Mutating a nanobody against a bacterial glutaredoxin domain

The target, a glutaredoxin domain-containing protein from an unclassified bacterium: MKKIIIYSASWCPWCRKMKEFLNKLNLEYEERDVDQNLEWRNELFQKTGQMGIPVTIVIDNNDKEHLIIGYDPASLMEIISQEKNG

The starting nanobody: DVQLVESGGGVVQPGGSLRLSCVASGYADSIDGTGWYRQAPGKEREKVAHITLDGRPYYADSAKGRFTISRDESKNTVYLQMNSLRPEDTAAYYCRAFDLEEGAFYWGQGTLVTVSS

The two are predicted to dock like this:
């Protein structure tokens, strides 16, 4: 796993929960606050076709992007487990 | 500490419908990402659908348009409504949940769905 990006905003409780889960796993991530940068808001829409947050992007060791829309710790764990085994 | 019990499987004709239920007991407050998987004879287990705590459903391509996942929080139950069933939907269906505190997945024991004429 090379990189984790989370699109978030400070008012978003589910974003906070997703960040708390990442912190619990000791995973580093880049936070992109969509209220602080309009380019990140546009990027979110281009990548996902919607404006809802959180959205977590995991870039694996093969440079493949995995999109996780919403608060979904289970999907994050699936991605991480597949990479450790392979 | 978390137990998942599936129900609602059975034998139906092609074109029929079934509603599967997955009831979580124990410390359900730490459970996220409840979903349905299936395994047909001779095939690998595959995801069918899951629903997040923030209410977002996800569907595998094989389920889109025919299956609907939903949650009733008052009953700690996740449902899979399966419509327009086909013989290739014949499988053992398993509920899976993720425990946020333990960081572990839990599986139910499965419910059989048979679609045959």
């Amino acid at each position: 796993m090379k990189k984790i990006i989370i699109y978030s905003a400070s008012w978003c409780p589910w974003c906070r929960k997703m960040k708390e889960f990442l912190n619990k796993l000791n995973l580093e991530y880049e936070e992109r606050d969509v209220d602080q940068n309009l380019e990140w808001r546009n990027e979110l829409f281009q990548k996902t076709g919607q404006m809802g947050i959180p959205v977590t992007i995991v870039i694996d060791n093969n440079d493949k992007e995995h999109l996780i829309i919403g608060y979904d710790p289970a999907s994050l764990m699936e991605i991480i487990s597949q990479e450790k085994n392979g | 500490d978390v137990q998942l019990v599936e129900s609602g499987g059975g034998v139906v004709q092609p074109g029929g419908s079934l509603r599967l239920s997955c009831v979580a007991s124990g410390y359900a407050d730490s459970i996220d990402g409840t979903g349905w998987y299936r395994q047909a004879p001779g095939k690998e287990r595959e995801k069918v659908a899951h629903i997040t705590l923030d209410g977002r459903p996800y569907y595998a391509d094989s389920a889109k348009g025919r299956f609907t996942i939903s949650r009733d929080e008052s009953k700690n139950t996740v449902y899979l409504q399966m419509n327009s069933l086909r013989p290739e939907d014949t499988a053992a269906y398993y509920c899976r949940a993720f425990d946020l505190e333990e960081g572990a997945f839990y599986w139910g024991q499965g419910t059989l769905v048979t679609v045959s004429s």

The site combined a nonpolar patch (Phe21, Pro73, Ala74, Met77), a stretch from Ile69 to Asp72 with Trp14 nearby, and the charged Lys24 and Glu78. Residues are numbered sequentially along each chain, not by an antibody scheme. All structures and outcomes here came from prediction, and none from experiment.

Mutant 1. The binder's CDR3 glutamate 101, whose backbone hydrogen-bonded to target Lys24, was changed to methionine. Versus the starting design, the mutant was predicted to bind about equally well, and it was not kept. Methionine only grazed Lys24, so a nonpolar side chain apparently offered little here.

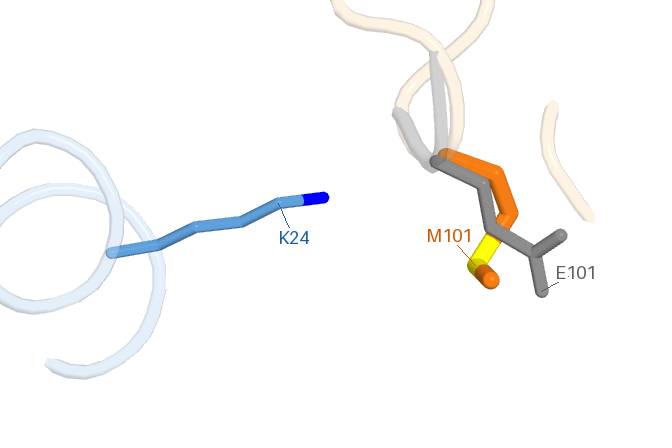
Glutamate 101 to methionine beside Lys24, with the old side chain gray, the new one orange and target residues blue. Dashes in these pictures mark polar contacts in a single prediction; the description keeps to bonds found in a majority of the models.

Mutant 2. Threonine 52 to asparagine in CDR2 was paired with leucine 100 to valine in CDR3. The threonine had rested against target Tyr71 and Asp72; the leucine had contacted Phe21 and Pro73 and made a backbone hydrogen bond to Lys24. The pair appeared to improve predicted binding and entered the working design. Asn52 hydrogen-bonded to Asp72 and the Tyr71 backbone, while Val100 kept both nonpolar contacts but lost the Lys24 bond. The amide's bonds may have helped, though neither mutation was tested alone.

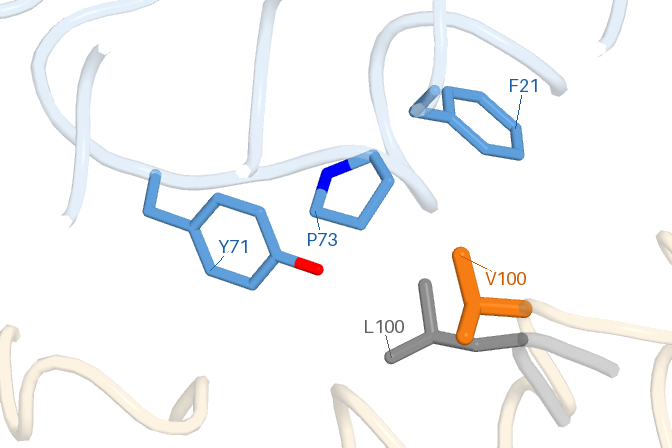
Leucine 100 to valine, with target Phe21, Tyr71 and Pro73.

Mutant 3. CDR2 aspartate 54, which touched target Trp14 and Tyr71 and hydrogen-bonded to the Tyr71 backbone, became glutamate. The result was an improvement in predicted binding, and the mutation was carried forward. The longer side chain retained only the Trp14 contact, and the binder's Asn52 lost hold of Asp72, so the contacts did not explain the gain.

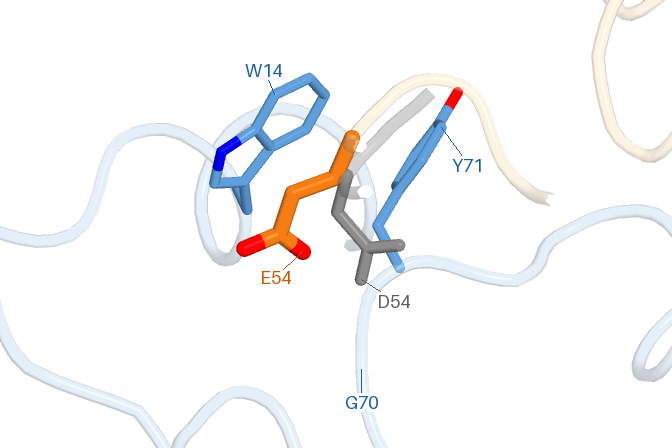
Aspartate 54 to glutamate, with target Trp14, Gly70 and Tyr71.

Mutant 4. Aspartate 32 to proline in CDR1 came with tyrosine 58 to arginine in CDR2. The aspartate had touched target Pro73; the tyrosine had lain against Asp72 and hydrogen-bonded to the Ile69 backbone. The computed verdict was strongly unfavorable. The nanobody could not be placed reliably, leaving no new contacts to interpret. Proline may have distorted CDR1, or the tyrosine may have been missed.

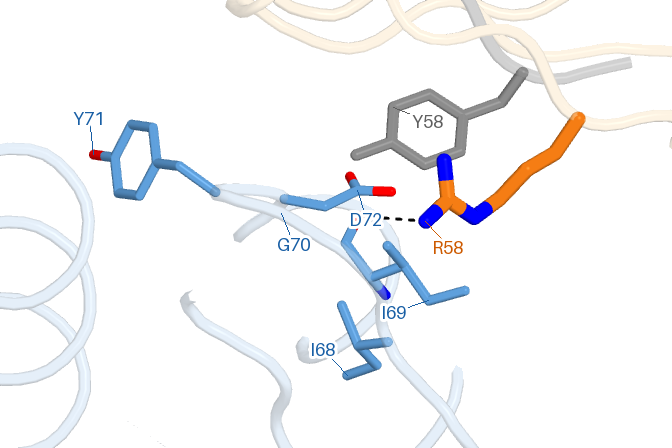
Tyrosine 58 to arginine, with target Ile68 through Asp72.

Mutant 5. This combined histidine 50 to leucine and asparagine 52 to glutamate in CDR2 with glutamate 101 to tryptophan. The old residues had hydrogen-bonded to target Asp72, the Tyr71 backbone and Lys24, respectively, with Glu101 also forming a salt bridge to Lys24. Versus the working design, predicted binding was far worse. No dependable arrangement emerged. Removing a partner of Asp72 while placing another acid nearby was a plausible cause.

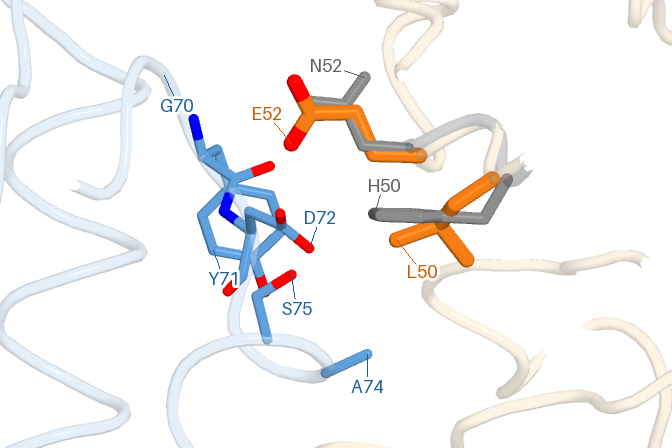
Histidine 50 to leucine and asparagine 52 to glutamate, laid onto the earlier design's pose near target Tyr71, Asp72 and Ser75.

Mutant 6. CDR3 glycine 103, which only brushed target Met77, became valine. This appeared to improve modelled binding, and the valine was kept. It settled against Lys24, Leu25 and Met77, probably covering nonpolar surface that glycine, lacking a side chain, had left exposed.

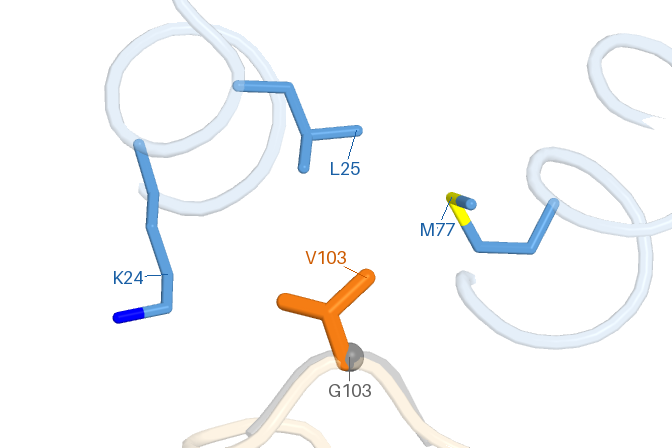
Glycine 103 to valine, with target Lys24, Leu25 and Met77.

Mutant 7. Aspartate 32 to tyrosine and glycine 33 to serine in CDR1 accompanied leucine 53 to isoleucine in CDR2. The aspartate had touched target Pro73, the glycine had grazed Ala74, and the leucine had leaned on Trp14 and Tyr71. A steep decline in predicted binding followed. Ile53 kept the leucine's partners, but both new CDR1 residues made only glancing contacts. The binder's His50 and Tyr58 no longer packed against Asp72, suggesting a disturbed fit.

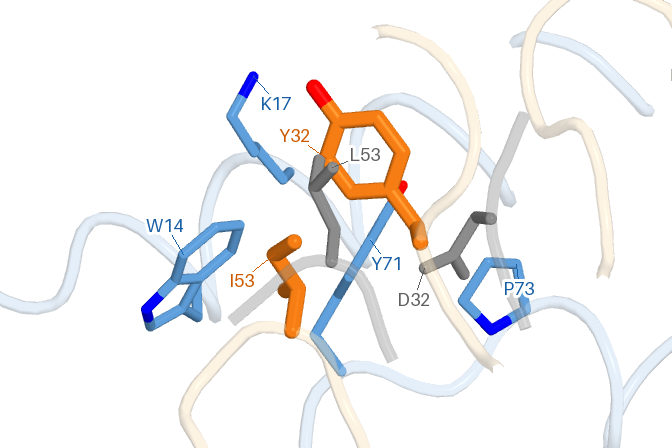
Leucine 53 to isoleucine and aspartate 32 to tyrosine, with target Trp14, Lys17, Tyr71 and Pro73.

Mutant 8. Glutamate 54 to isoleucine was joined by phenylalanine 105 to tryptophan in CDR3. The glutamate had touched target Trp14, and the phenylalanine Ala74 and Met77. The prediction was strongly unfavorable. Ile54 left Trp14, Trp105 traded Met77 for Glu78, and the binder's Asp32 came near the like-charged Asp72. The larger ring may have shifted the interface.

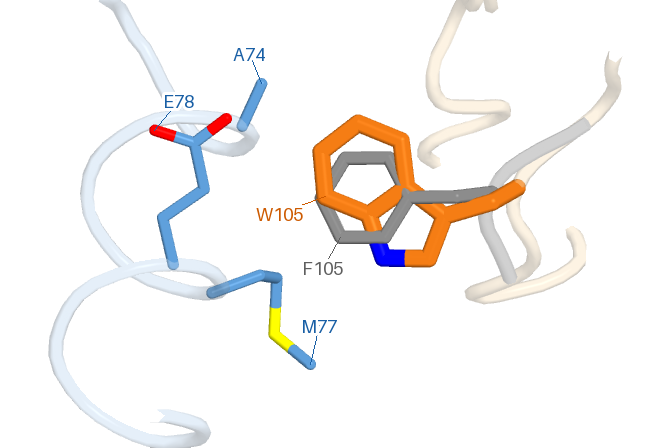
Phenylalanine 105 to tryptophan, with target Ala74, Met77 and Glu78.

Mutant 9. Aspartate 32 to asparagine came with phenylalanine 98 to leucine in CDR3. The aspartate had touched target Pro73, while the ring had spanned Phe21, Pro73, Ala74 and Met77. Against the working design, this mutant was expected to bind worse. Asn32 still met Pro73, but Leu98 no longer reached Phe21. Losing that aromatic contact was a likely contributor.

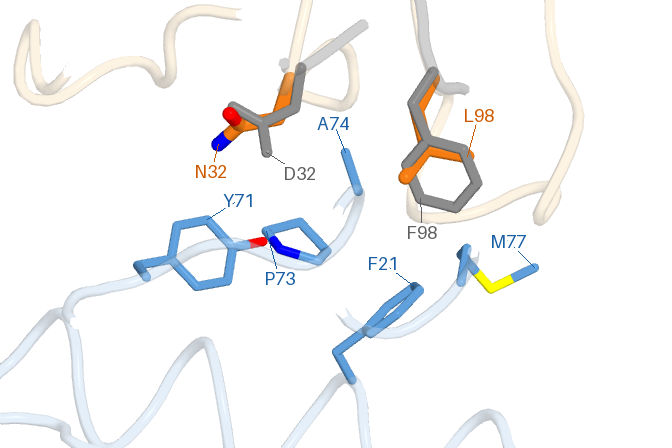
Phenylalanine 98 to leucine and aspartate 32 to asparagine, with target Phe21, Tyr71, Pro73, Ala74 and Met77.

Mutant 10. CDR3 glutamate 102, which had no consistent contact with the target, became tyrosine. This appeared to leave predicted binding about the same, and it was not kept. The tyrosine found no partner either, presumably because the position lay outside the interface.

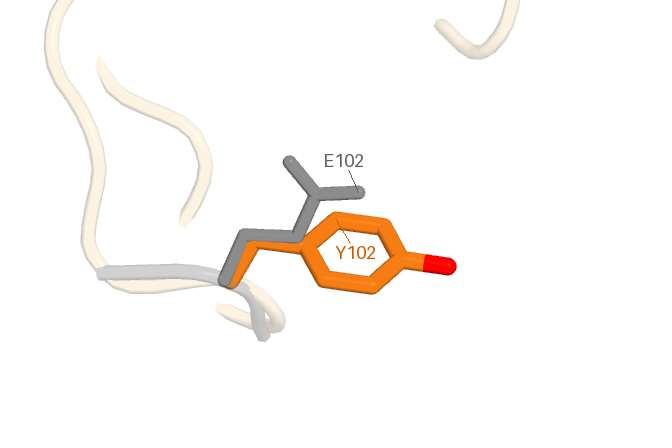
Glutamate 102 to tyrosine, with no target residue near enough to draw.

Mutant 11. The mutations were asparagine 52 to arginine, leucine 53 to isoleucine and phenylalanine 105 to tyrosine. The asparagine had bonded to the target's Tyr71 backbone, the leucine had touched Trp14 and Tyr71, and the phenylalanine Ala74 and Met77. Together they brought a large decline in modelled binding. Arg52 formed a salt bridge with Asp72 and Ile53 kept its contacts, but Tyr105 merely skimmed the target and the binder's Tyr58 lost both partners. One new charge pair apparently could not offset these losses.

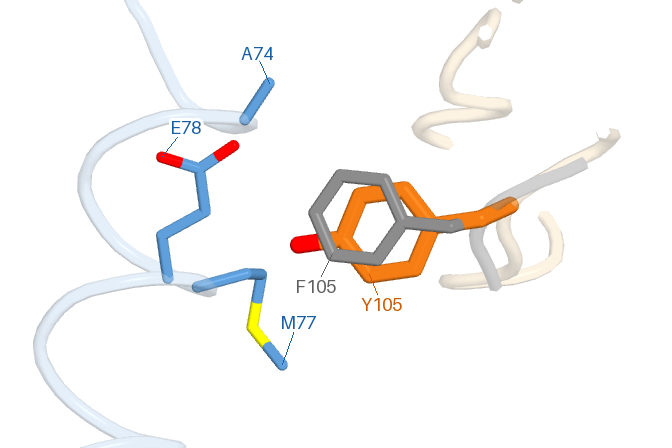
Phenylalanine 105 to tyrosine, with target Ala74, Met77 and Glu78.

Mutant 12. Aspartate 32 to serine was paired with tyrosine 58 to threonine, replacing residues that had contacted target Pro73 and, for the tyrosine, Asp72 and the Ile69 backbone. The computed effect was unfavorable. Ser32 stayed against Pro73, but Thr58 fell out of contact and the binder's Asn52 lost its Tyr71 bond. New contacts elsewhere in CDR2 seemingly did not compensate.

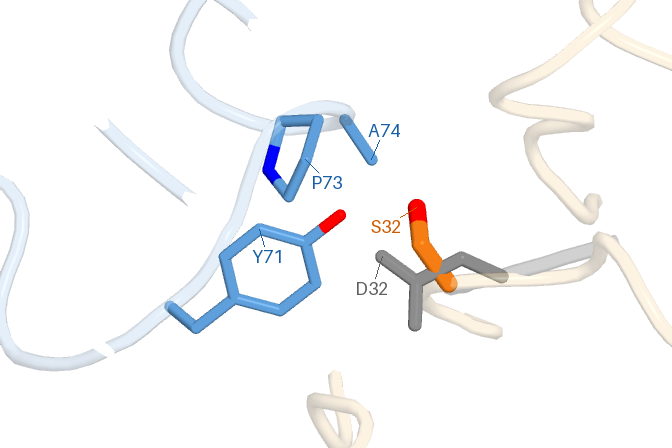
Aspartate 32 to serine, with target Tyr71, Pro73 and Ala74.

Mutant 13. This carried aspartate 32 to phenylalanine, histidine 50 to arginine and phenylalanine 105 to tyrosine. The aspartate had touched target Pro73, the histidine had bonded to Asp72, and the phenylalanine had covered Ala74 and Met77. Relative to the working design, predicted binding was far worse. Phe32 met Tyr71, and Arg50 gained a salt bridge to Asp72 and a hydrogen bond to Ser75. However, Tyr105 again sat loosely and other CDR2 contacts vanished, perhaps displaced by the long arginine.

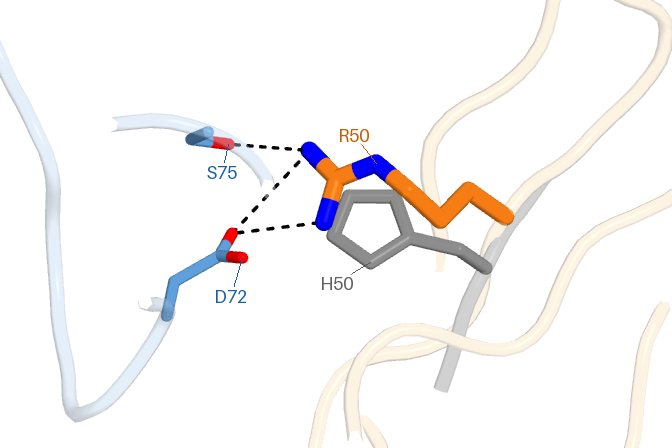
Histidine 50 to arginine, with target Asp72 and Ser75.

Mutant 14. Glycine 33 to phenylalanine, leucine 53 to glycine and tyrosine 58 to asparagine were made together. The glycine had grazed target Ala74, the leucine had touched Trp14 and Tyr71, and the tyrosine Ile69 and Asp72. The set appeared to improve predicted binding, and all three were carried forward. Phe33 and Asn58 made no lasting contact, but Gly53 hydrogen-bonded to Tyr71, backbone to backbone. The binder's Asn52 switched to the Ile69 backbone, His50 gained Ser75, and Thr34 met Ala74. Removing bulk probably let CDR2 sit closer.

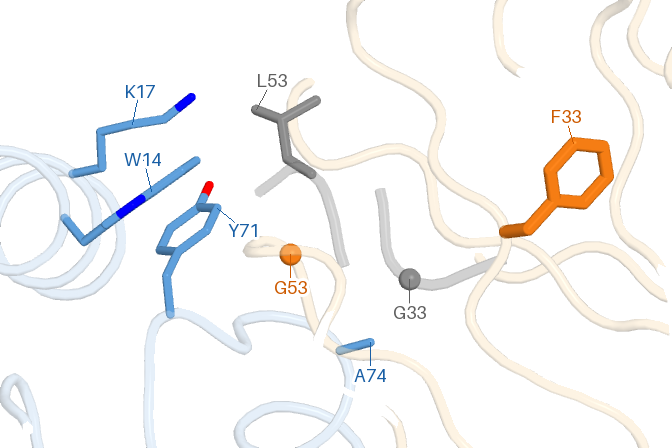
Leucine 53 to glycine and glycine 33 to phenylalanine, with target Trp14, Lys17, Tyr71 and Ala74.

Mutant 15. Glycine 53 to arginine, valine 100 to leucine and glutamate 101 to aspartate altered residues that had contacted target Tyr71, Phe21 with Pro73, and Lys24, respectively. The result was a sharp decline in predicted binding. No trustworthy complex was obtained. The CDR3 changes were conservative, so crowding by arginine at the Tyr71 backbone was the leading suspect.

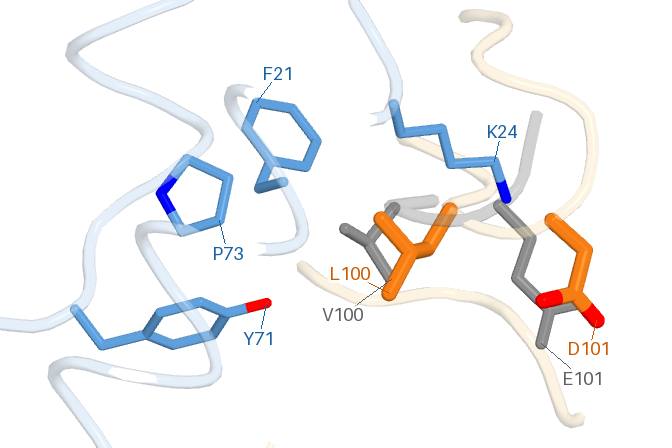
Valine 100 to leucine and glutamate 101 to aspartate, with target Phe21, Lys24, Tyr71 and Pro73.

Mutant 16. Phenylalanine 105, by then against target Ala74, Met77 and Glu78, became arginine. The predicted effect was unfavorable. Arginine hydrogen-bonded to Ser81 but made no salt bridge with Glu78, and one polar bond seemed a poor exchange for the ring's packing.

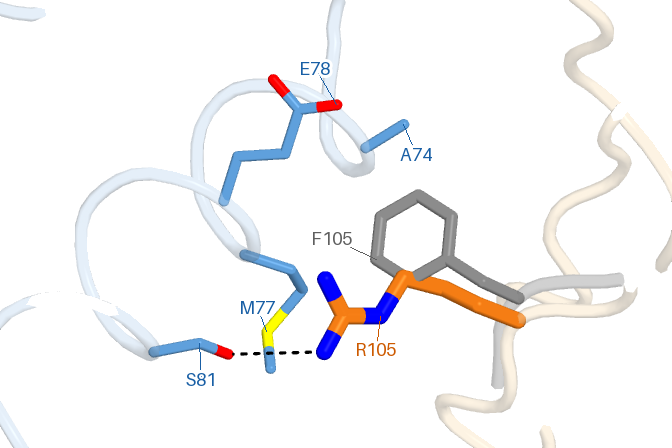
Phenylalanine 105 to arginine, with target Ala74, Met77, Glu78 and Ser81.

Mutant 17. Asparagine 52 to aspartate accompanied phenylalanine 98 to tryptophan and phenylalanine 105 to valine. The asparagine had touched target Asp72 and bonded to the Ile69 backbone, while the rings had covered the nonpolar patch. Versus the working design, modelled binding was far worse. The nanobody's placement was uncertain; charge repulsion and the resizing of both side chains on the patch could each have contributed.

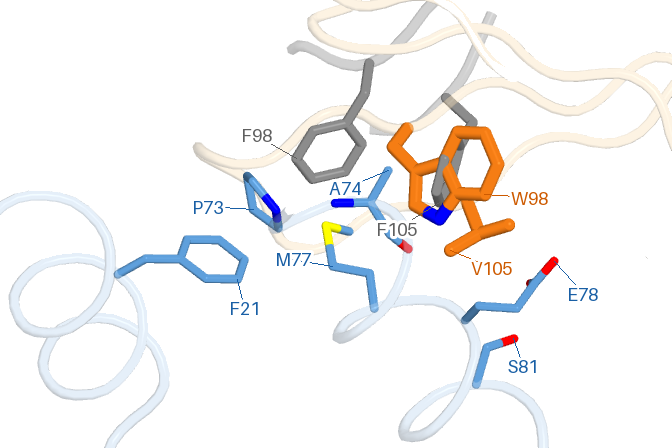
Phenylalanine 98 to tryptophan and phenylalanine 105 to valine, with target Phe21, Pro73, Ala74, Met77, Glu78 and Ser81.

Mutant 18. Threonine 34 to glycine in CDR1 came with asparagine 52 to aspartate. The threonine had touched target Ala74, and the asparagine Ile69 and Asp72. The pair appeared to impair predicted binding severely. Gly34 lost contact, and Asp52 lay against Asp72 without the Ile69 bond. Aspartate cannot donate a hydrogen bond as the amide did, and it probably repelled the neighboring acid.

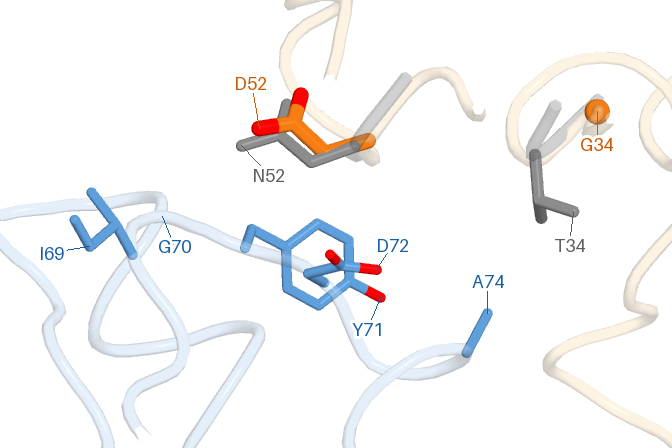
Asparagine 52 to aspartate and threonine 34 to glycine, with target Ile69 through Asp72 and Ala74.

Mutant 19. Glycine 53, bonded through its backbone to target Tyr71, was changed to leucine. This produced a large decline in predicted binding. Leucine touched Tyr71, but the backbone bond disappeared and the binder's Glu54 lost its packing against Gly70 and Tyr71. This single mutation showed that glycine mattered in this setting, probably by allowing a close approach.

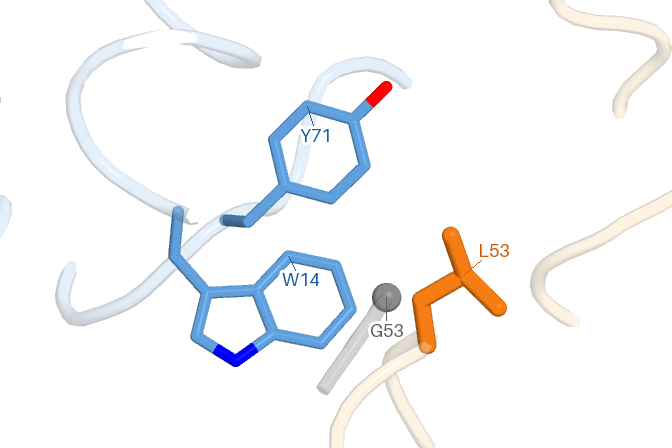
Glycine 53 to leucine, with target Trp14 and Tyr71.

The best design was mutant 14, predicted with a confident interface to bind far better than the start. It carried Phe33, Asn52, Gly53, Glu54, Asn58, Val100 and Val103.

Its sequence: DVQLVESGGGVVQPGGSLRLSCVASGYADSIDFTGWYRQAPGKEREKVAHINGEGRPNYADSAKGRFTISRDESKNTVYLQMNSLRPEDTAAYYCRAFDVEEVAFYWGQGTLVTVSS

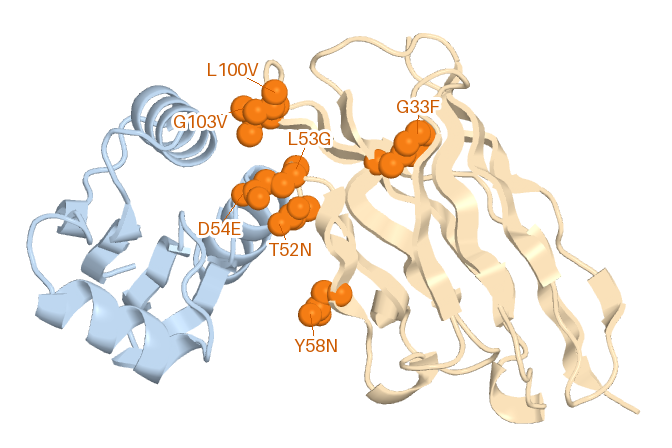
The final complex, with the target pale blue, the binder pale orange and side chains differing from the start as orange spheres.

The predictions favored covering the target's nonpolar patch and Leu25 with phenylalanines at binder positions 98 and 105 and valines at 100 and 103. Along target Ile69 to Asp72, they favored a close, hydrogen-bonded CDR2: histidine at 50, a neutral amide at 52, glycine at 53, and glutamate at 54 beside Trp14. The binder's Tyr37, Lys47 and Arg96 supplied polar partners for target Glu78, though they were never varied.

The predictions argued against restoring bulk at 53 or putting arginine at 105. Less certainly, since the mutations came in groups, they disfavored acids at 52, arginines aimed at target Asp72, and replacing either phenylalanine on the patch with a larger or smaller side chain.